The target is an Imm63 family immunity protein from Acinetobacter.

Target sequence: MHENKYWYISEERGEVFFEKTTKDFEELLYWIMDNFISSYSFEFELKNRTRGQDSRRLAFSKQIELFGLISDQWKVKKENEIKKVLETAPFRDV

Starting nanobody binder, numbered sequentially along the chain: QVQLQESGGGLVQAGGSLRLSCAASGNSRSLIYMGWYRQAPGKEREFVAAILTSGSTGYADSVKGRFTISRDNAKNTVYLQMNSLKPEDTAVYYCASYAGAYWGQGTQVTVSS

Folding the sequences together gives this model.
């Protein structure tokens, strides 16, 4: 008997790029929304680019803002994810 | 977590062309925003071009009309077609993902007069 799981699959040109599974529907929704919000936030940065600034400053700020419109819990979750990214890849204004 | 490998650099005469490639691996979110930066000797690293998985692009003013960024999402590979090269384009070109969170080792482009 198979365990009930939700699947989130990234597929590009007919090939699976990666997949994630979870038993938690809220976590699946987070991953789906994260894909849209990340894409939107980098589109926003690309159209509003500030010279000499790390692109992630604007894009991460927008991601936090948008998740905050949905859920305080998701906002905090995204903030923690960003903090981890910055620990290994600090901002570099260029 | 993210691996980036540049290729295609070299020596070219002014007015010539080169095509850089960057093969990438990593989670899809880290690869949404990929691009090229360059650093000339004694200068700070500067933005050149970026491309999203959607196909949307952005360019530095100094390269608009001469450089074209493209990507093959199936191969996770990003290309920089550099035309009408000038000596001022001489630099180490770095592939970057996630808007500069991850970098390759760089590839040298030298444009001679």
């Amino acid at each position: 008997m198979h365990e009930n799981k939700y699947w989130y699959i990234s597929e590009e040109r007919g090939e699976v790029f990666f997949e994630k599974t979870t038993k938690d529907f809220e976590e699946l929704l987070y991953w789906i929304m994260d894909n849209f919000i990340s894409s939107y936030s980098f589109e926003f940065e690309l159209k509003n680019r500030t010279r000499g600034q790390d692109s992630r400053r604007l894009a991460f700020s927008k991601q936090i803002e948008l998740f905050g419109l949905i859920s305080d819990q998701w906002k905090v979750k995204k903030e923690n994810e960003i903090k981890k990214v910055l620990e290994t890849a600090p901002f570099r204004d260029v | 977590q993210v691996q980036l490998q540049e290729s295609g650099g070299g020596l070219v005469q002014a007015g010539g062309s080169l095509r850089l490639s960057c093969a990438a691996s990593g989670n899809s979110r880290s690869l949404i925003y990929m691009g090229w930066y360059r650093q000339a000797p004694g200068k700070e690293r500067e933005f050149v071009a970026a491309i999203l998985t959607s196909g949307s692009t952005g360019y530095a003013d100094s390269v608009k009309g001469r450089f074209t960024i493209s990507r093959d999402n199936a191969k996770n590979t990003v290309y920089l077609q550099m035309n009408s090269l000038k000596p001022e384009d001489t630099a180490v070109y770095y592939c970057a993902s996630y808007a500069g969170a991850y970098w390759g080792q760089g590839t040298q482009v030298t444009v001679s007069s």

All structures here are computed models, and the binding outcomes are predictions drawn from them, not measurements.

## Design 1: S54->W

Binder S54, in CDR2, hydrogen bonds to target E43. Its replacement with tryptophan is predicted to be neutral, so the starting nanobody remains the baseline. W54 gives up the hydrogen bond and rests against target S39, and the new packing may roughly offset the loss.

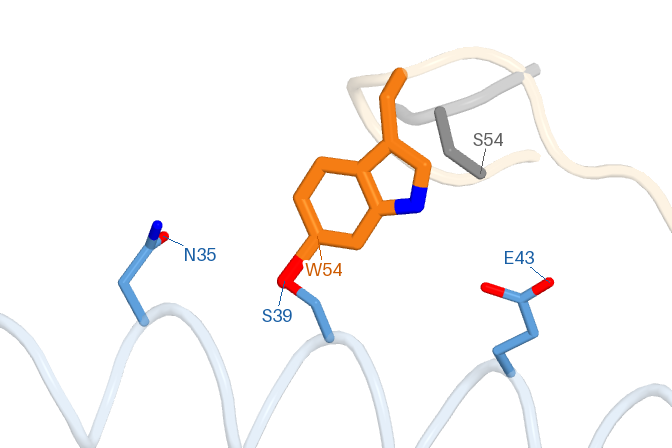
S54->W near target N35, S39 and E43, with the old side chain gray, the new one orange and target residues blue. Here and below, any dashes link polar atoms that lie close in one sampled model; a bond that most other predictions lack is treated as absent in the text.

## Design 2: Y33->N/L52->W/A101->W

In CDR1, binder Y33 lies against target F42 and L46 and hydrogen bonds to E45 and S55. Binder L52 (CDR2) touches target F42, E43 and L46, and binder A101 (CDR3) touches target R56. Predicted affinity falls. No reliable binding arrangement emerges, but shrinking one partner of target F42 and L46 while enlarging another could spoil the fit on this hydrophobic patch.

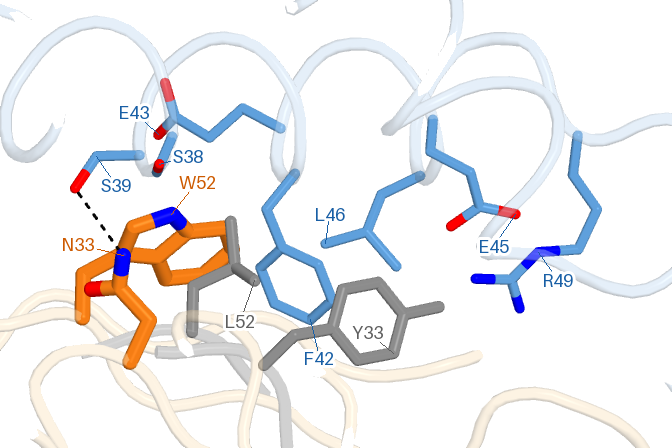
L52->W and Y33->N with target F42, E43, E45 and L46.

## Design 3: Y33->F/Y98->L/A99->T

Binder Y33 loses its hydroxyl, and two CDR3 residues change: Y98, which contacts target F42, F60 and V85, and A99, which sits against target F42, S55 and R56. The design is inferior by the score. Its placement is uncertain, so the lost ring at 98 and the added branch at 99 are only possible causes.

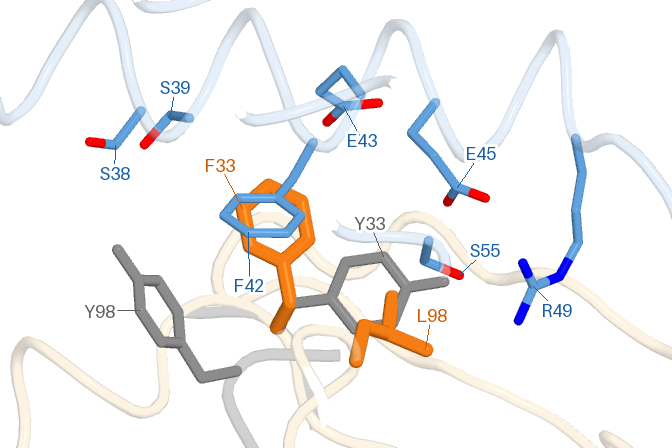
Y33->F and Y98->L laid onto the baseline pose, with target F42, E45 and S55.

## Design 4: Y33->P/S56->P/G100->F

Alongside binder Y33, the replacements affect S56 in CDR2, a hydrogen-bond partner of target E43, and G100 in CDR3, which grazes target R56. The combination is predicted to be deleterious. The model is too uncertain to supply new contacts. Both prolines remove hydroxyls and restrict the backbone, which may distort the binding surface.

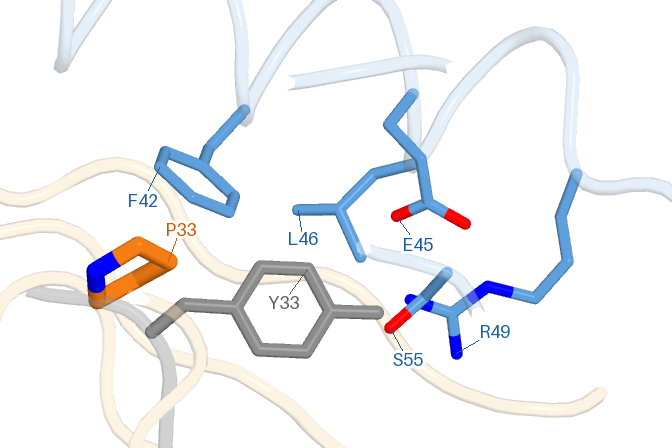
Y33->P with target F42, E45, L46 and S55.

## Design 5: Y33->V/L52->R/Y98->K

Binder Y33, L52 and Y98 all meet the ring of target F42, each from a different CDR. Predicted affinity drops below the baseline, and the binder finds no dependable position. Surrounding a phenylalanine with a small valine and two charged side chains probably sacrifices hydrophobic packing.

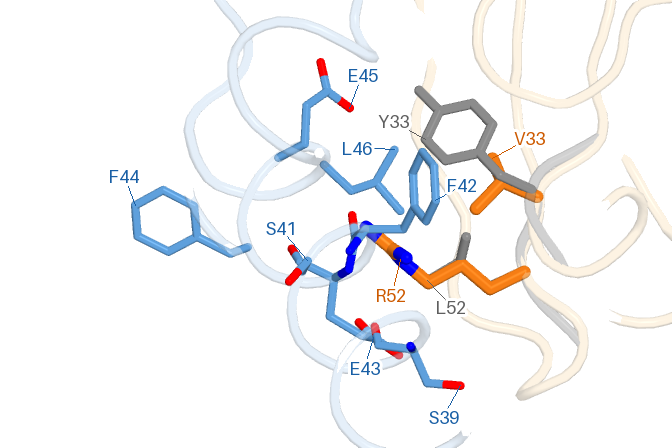
L52->R and Y33->V laid onto the baseline pose, with target F42, E43 and L46.

## Design 6: R29->N/Y33->I/T57->W

Binder R29, in CDR1, forms a salt bridge with target D34 but lies near the like charges of target K20 and K78. Binder Y33 covers target F42 and L46, while T57 in CDR2 only brushes target L46. By the score, this design is inferior. Without a trustworthy pose the cause stays open, though the lost salt bridge and aromatic ring are both candidates.

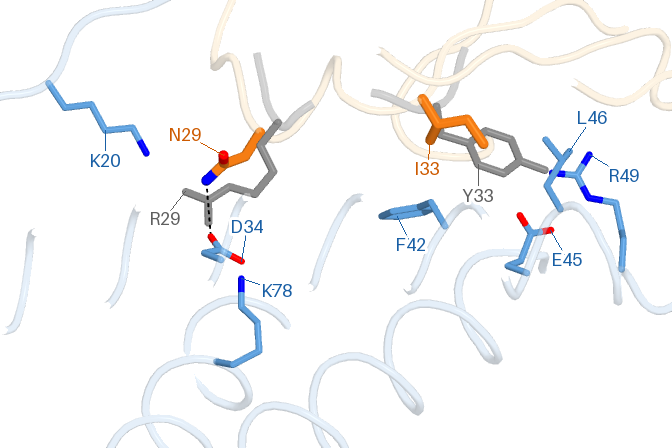
Y33->I and R29->N with target K20, D34, F42, E45 and K78.

## Design 7: R29->W/I32->H/S56->K

Binder R29 pairs with target D34, and binder S56 with target E43. I32, in CDR1, lightly touches target S38, S39 and F42. Replacing all three lowers predicted affinity. The complex cannot be modeled with confidence, so it is unclear whether binder K56 reaches target E43 or the larger W29 has room.

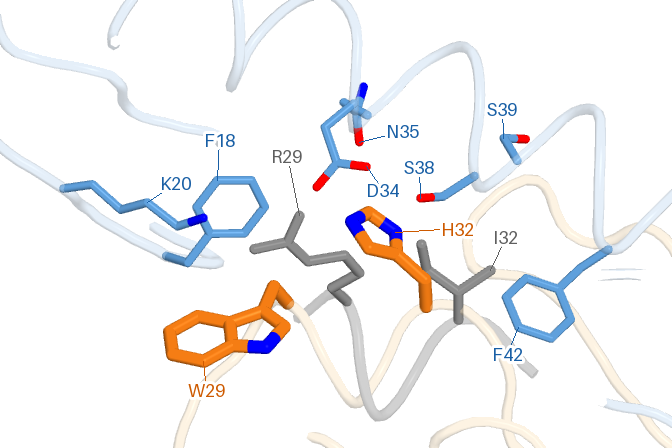
R29->W and I32->H with target D34, S38, S39 and F42.

## Design 8: S28->P/Y33->F/G100->Q

Binder S28, in CDR1, rests on target F17 and F18. Binder Y33 hydrogen bonds to target E45 and S55, and binder G100 hardly reaches target R56. Predicted affinity rises, and all three replacements enter the baseline.

Binder P28 keeps both aromatic neighbors, and F33 packs against target F42, L46 and S55 without the hydrogen bonds. Binder Q100 touches target D54 and hydrogen bonds to the backbone and side chain of target S55. Binder I32 and Y102 also gain packing with target F42 and A89, respectively. The glutamine's bonds or a stiffer CDR1 may help, but neither is isolated. F33 also appears in design 3, so its companions evidently matter.

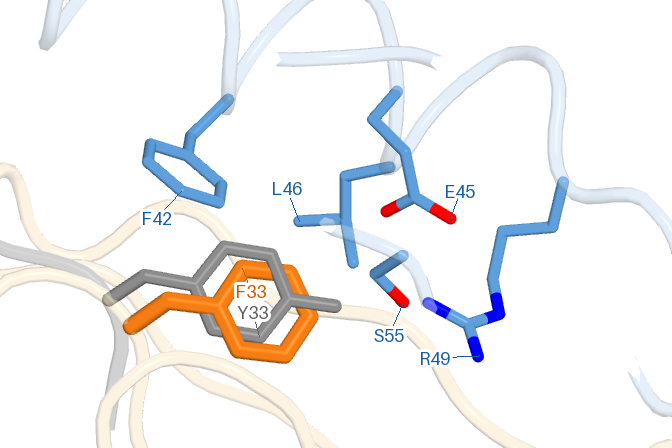
Y33->F with target F42, E45, L46 and S55.

## Design 9: F33->R

Binder F33 offers only a nonpolar ring to target F42, L46 and S55. With arginine there, predicted affinity rises sharply, and this becomes the baseline.

R33 still packs against target F42 and S55, and adds a salt bridge to E45 and a hydrogen bond to S55. Binder Q100 also gains a hydrogen bond to the backbone of target V94. Arginine probably suits this site because its hydrocarbon stem covers the ring while its charged tip reaches the acid, apparently outweighing repulsion from nearby target R49.

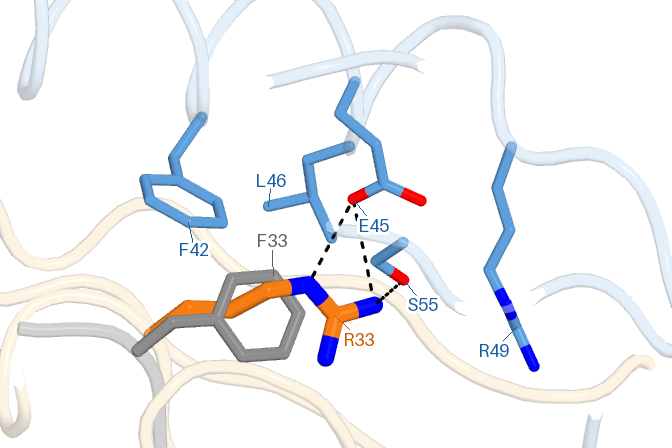
F33->R with target F42, E45, R49 and S55.

## Design 10: R29->I/R33->Y/Q100->G

Binder R29 and R33 form salt bridges with target D34 and E45, and binder Q100 hydrogen bonds to the target backbone at Q53, S55 and V94. These replacements are predicted to be deleterious.

Binder I29 lies against target D34 and N35, Y33 touches target F42 and L46 and hydrogen bonds to R49, and binder G100 has no lasting contact. Losing the bridge to E45 is a plausible cost given design 9, although the other losses may contribute.

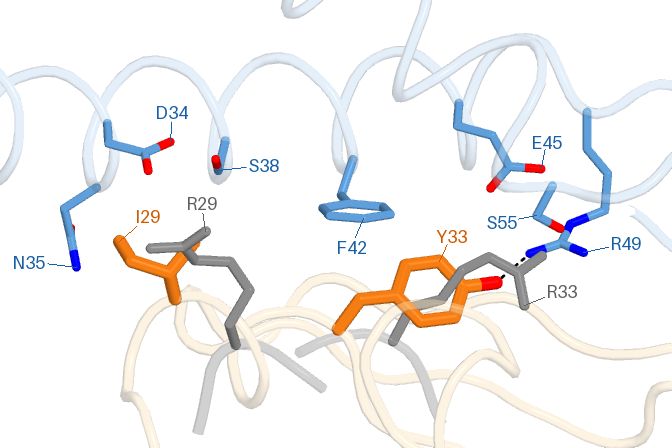
R33->Y and R29->I with target D34, N35, F42, E45 and R49.

## Design 11: A101->R

The small binder A101 sits against target R56. Arginine in its place is far inferior by the score. R101 instead touches target A89 and hydrogen bonds to the backbone of T88, while binder Y98 and Q100 lose their packing with target F60 and D54. In this setting, the long side chain seems to unsettle the rest of CDR3.

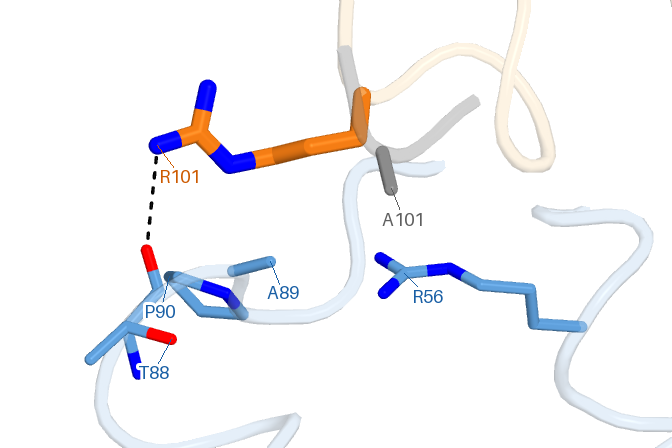
A101->R with target R56, T88 and A89.

## Design 12: G26->V/I32->S/A101->T

Binder G26, in CDR1, has no persistent partner, whereas I32 touches target F42 and A101 touches target R56. Predicted affinity falls. The binder shifts, with V26 and T101 making no stable contact and S32 only grazing target E12. Binder Y98 picks up target E45, but P28 leaves target F17 and F18, and R29 loses its bridge to target D34. A loosened CDR1 may explain the decline.

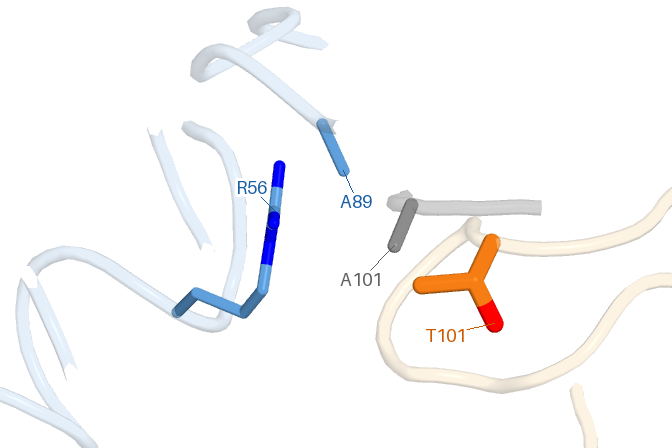
A101->T with target R56 and A89.

## Design 13: G26->H/R33->H/Y98->M

Binder G26 has no steady contact, R33 bridges to target E45, and binder Y98 nestles among target F42, R56, F60 and V85. The result is inferior to the baseline by the score.

In a shifted pose, binder H26 stays unengaged, H33 touches target S39 and F42, and M98 touches target F42 and L46. The salt bridges to target E45 and D34 are gone. Histidine, shorter and mostly uncharged, is probably a poor substitute for arginine, though its effect cannot be separated from the others.

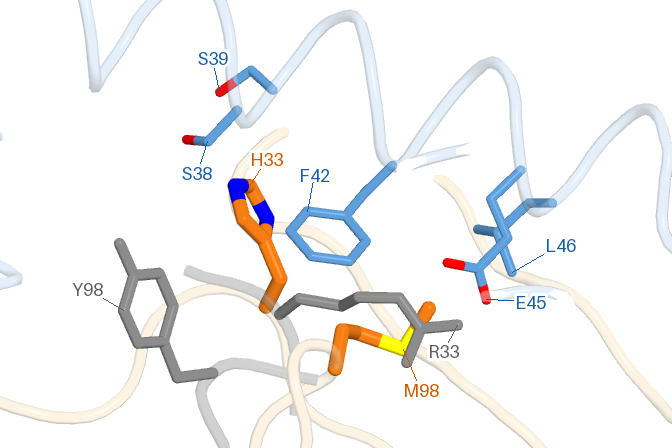
R33->H and Y98->M with target S39, F42, E45 and L46, the old binder laid onto the new pose.

## Design 14: R29->M/Q100->G/A101->R

Binder R29 pairs with target D34, binder Q100 bonds to target Q53, S55 and V94, and binder A101 meets target R56. Together the replacements are predicted to be beneficial, and all are carried into the baseline.

The pose shifts, and binder M29 lies along target D34 and N35. The backbone of binder G100 hydrogen bonds to target T88, and R101 packs against target K84 and V85 despite the lysine's like charge. In the framework, binder E44 gains a salt bridge to target R92. A101->R alone is strongly deleterious in design 11, so its value depends on context. A flexible glycine next door may let the arginine settle differently, but that pair is not tested without M29.

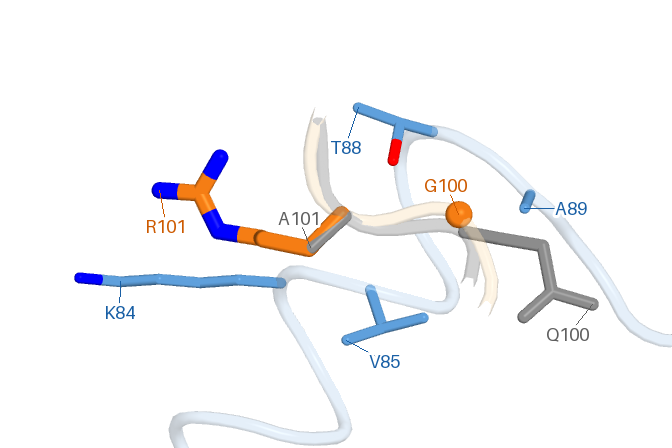
Q100->G and A101->R with target K84, V85 and T88, the old binder laid onto the new pose.

## Design 15: N27->L/L52->K/A99->E

Binder N27, in CDR1, touches target F18, and L52 contacts target F42, E43 and L46. Binder A99 fits against target R56 and F60, with a backbone hydrogen bond to R56. Predicted affinity falls steeply, and no credible pose remains. Placing charges at two packed nonpolar positions may be costly even with opposite charges nearby.

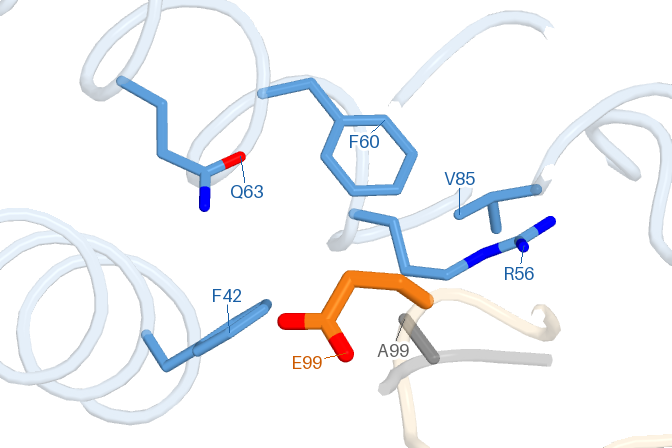
A99->E laid onto the baseline pose, with target F42, R56 and F60.

## Design 16: R101->S

Binder R101 runs along target K84 and V85, close to the lysine's positive charge. Serine is predicted to be deleterious, and the baseline stands. S101 hydrogen bonds to target R56, but the arginine's packing is lost, as are the bridge from binder E44 to target R92 and the hydrogen bond from binder Y98 to target K78. Here the long side chain appears to support the wider interface enough to offset its repulsion.

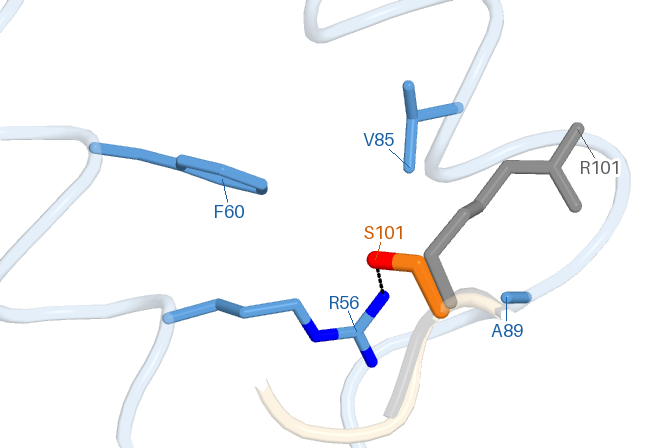
R101->S with target R56, F60, V85 and A89, the old binder laid onto the new pose.

## Final design and what the target favors

Design 14 is the best overall and far superior to the start by the score. It carries S28->P/R29->M/Y33->R/A101->R, with position 100 back to glycine, and its interface is modeled with confidence.

Final sequence: QVQLQESGGGLVQAGGSLRLSCAASGNPMSLIRMGWYRQAPGKEREFVAAILTSGSTGYADSVKGRFTISRDNAKNTVYLQMNSLKPEDTAVYYCASYAGRYWGQGTQVTVSS

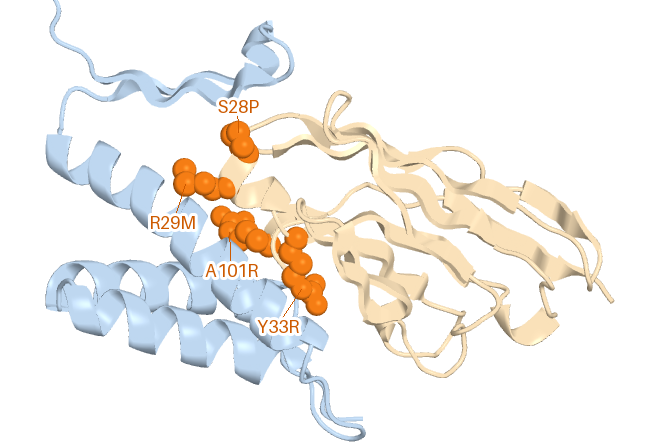
The final complex, with the target pale blue, the binder pale orange and side chains that differ from the start as orange spheres.

The predictions favor a binder that surrounds target F42 and pairs with the acids beside it. The clearest preference is arginine at binder position 33, which both covers that ring and bridges to target E45. Hydrophobic L52 and aromatic Y98 complete the binder's grip on F42, while small A99 fits against target R56 and F60. Every design replacing L52, Y98 or A99 fares worse, though always with other changes.

At the edges, the favored binder places P28 on target F18, M29 on target D34 and N35, and the hydroxyls of S54 and S56 on target E43, with position 54 also tolerating tryptophan. Arginine at 101 is favored in the company of G100 and M29. The predictions argue against adding it while Q100 and R29 remain and, less directly, against short side chains at 33 or charges at 52, 98 and 99.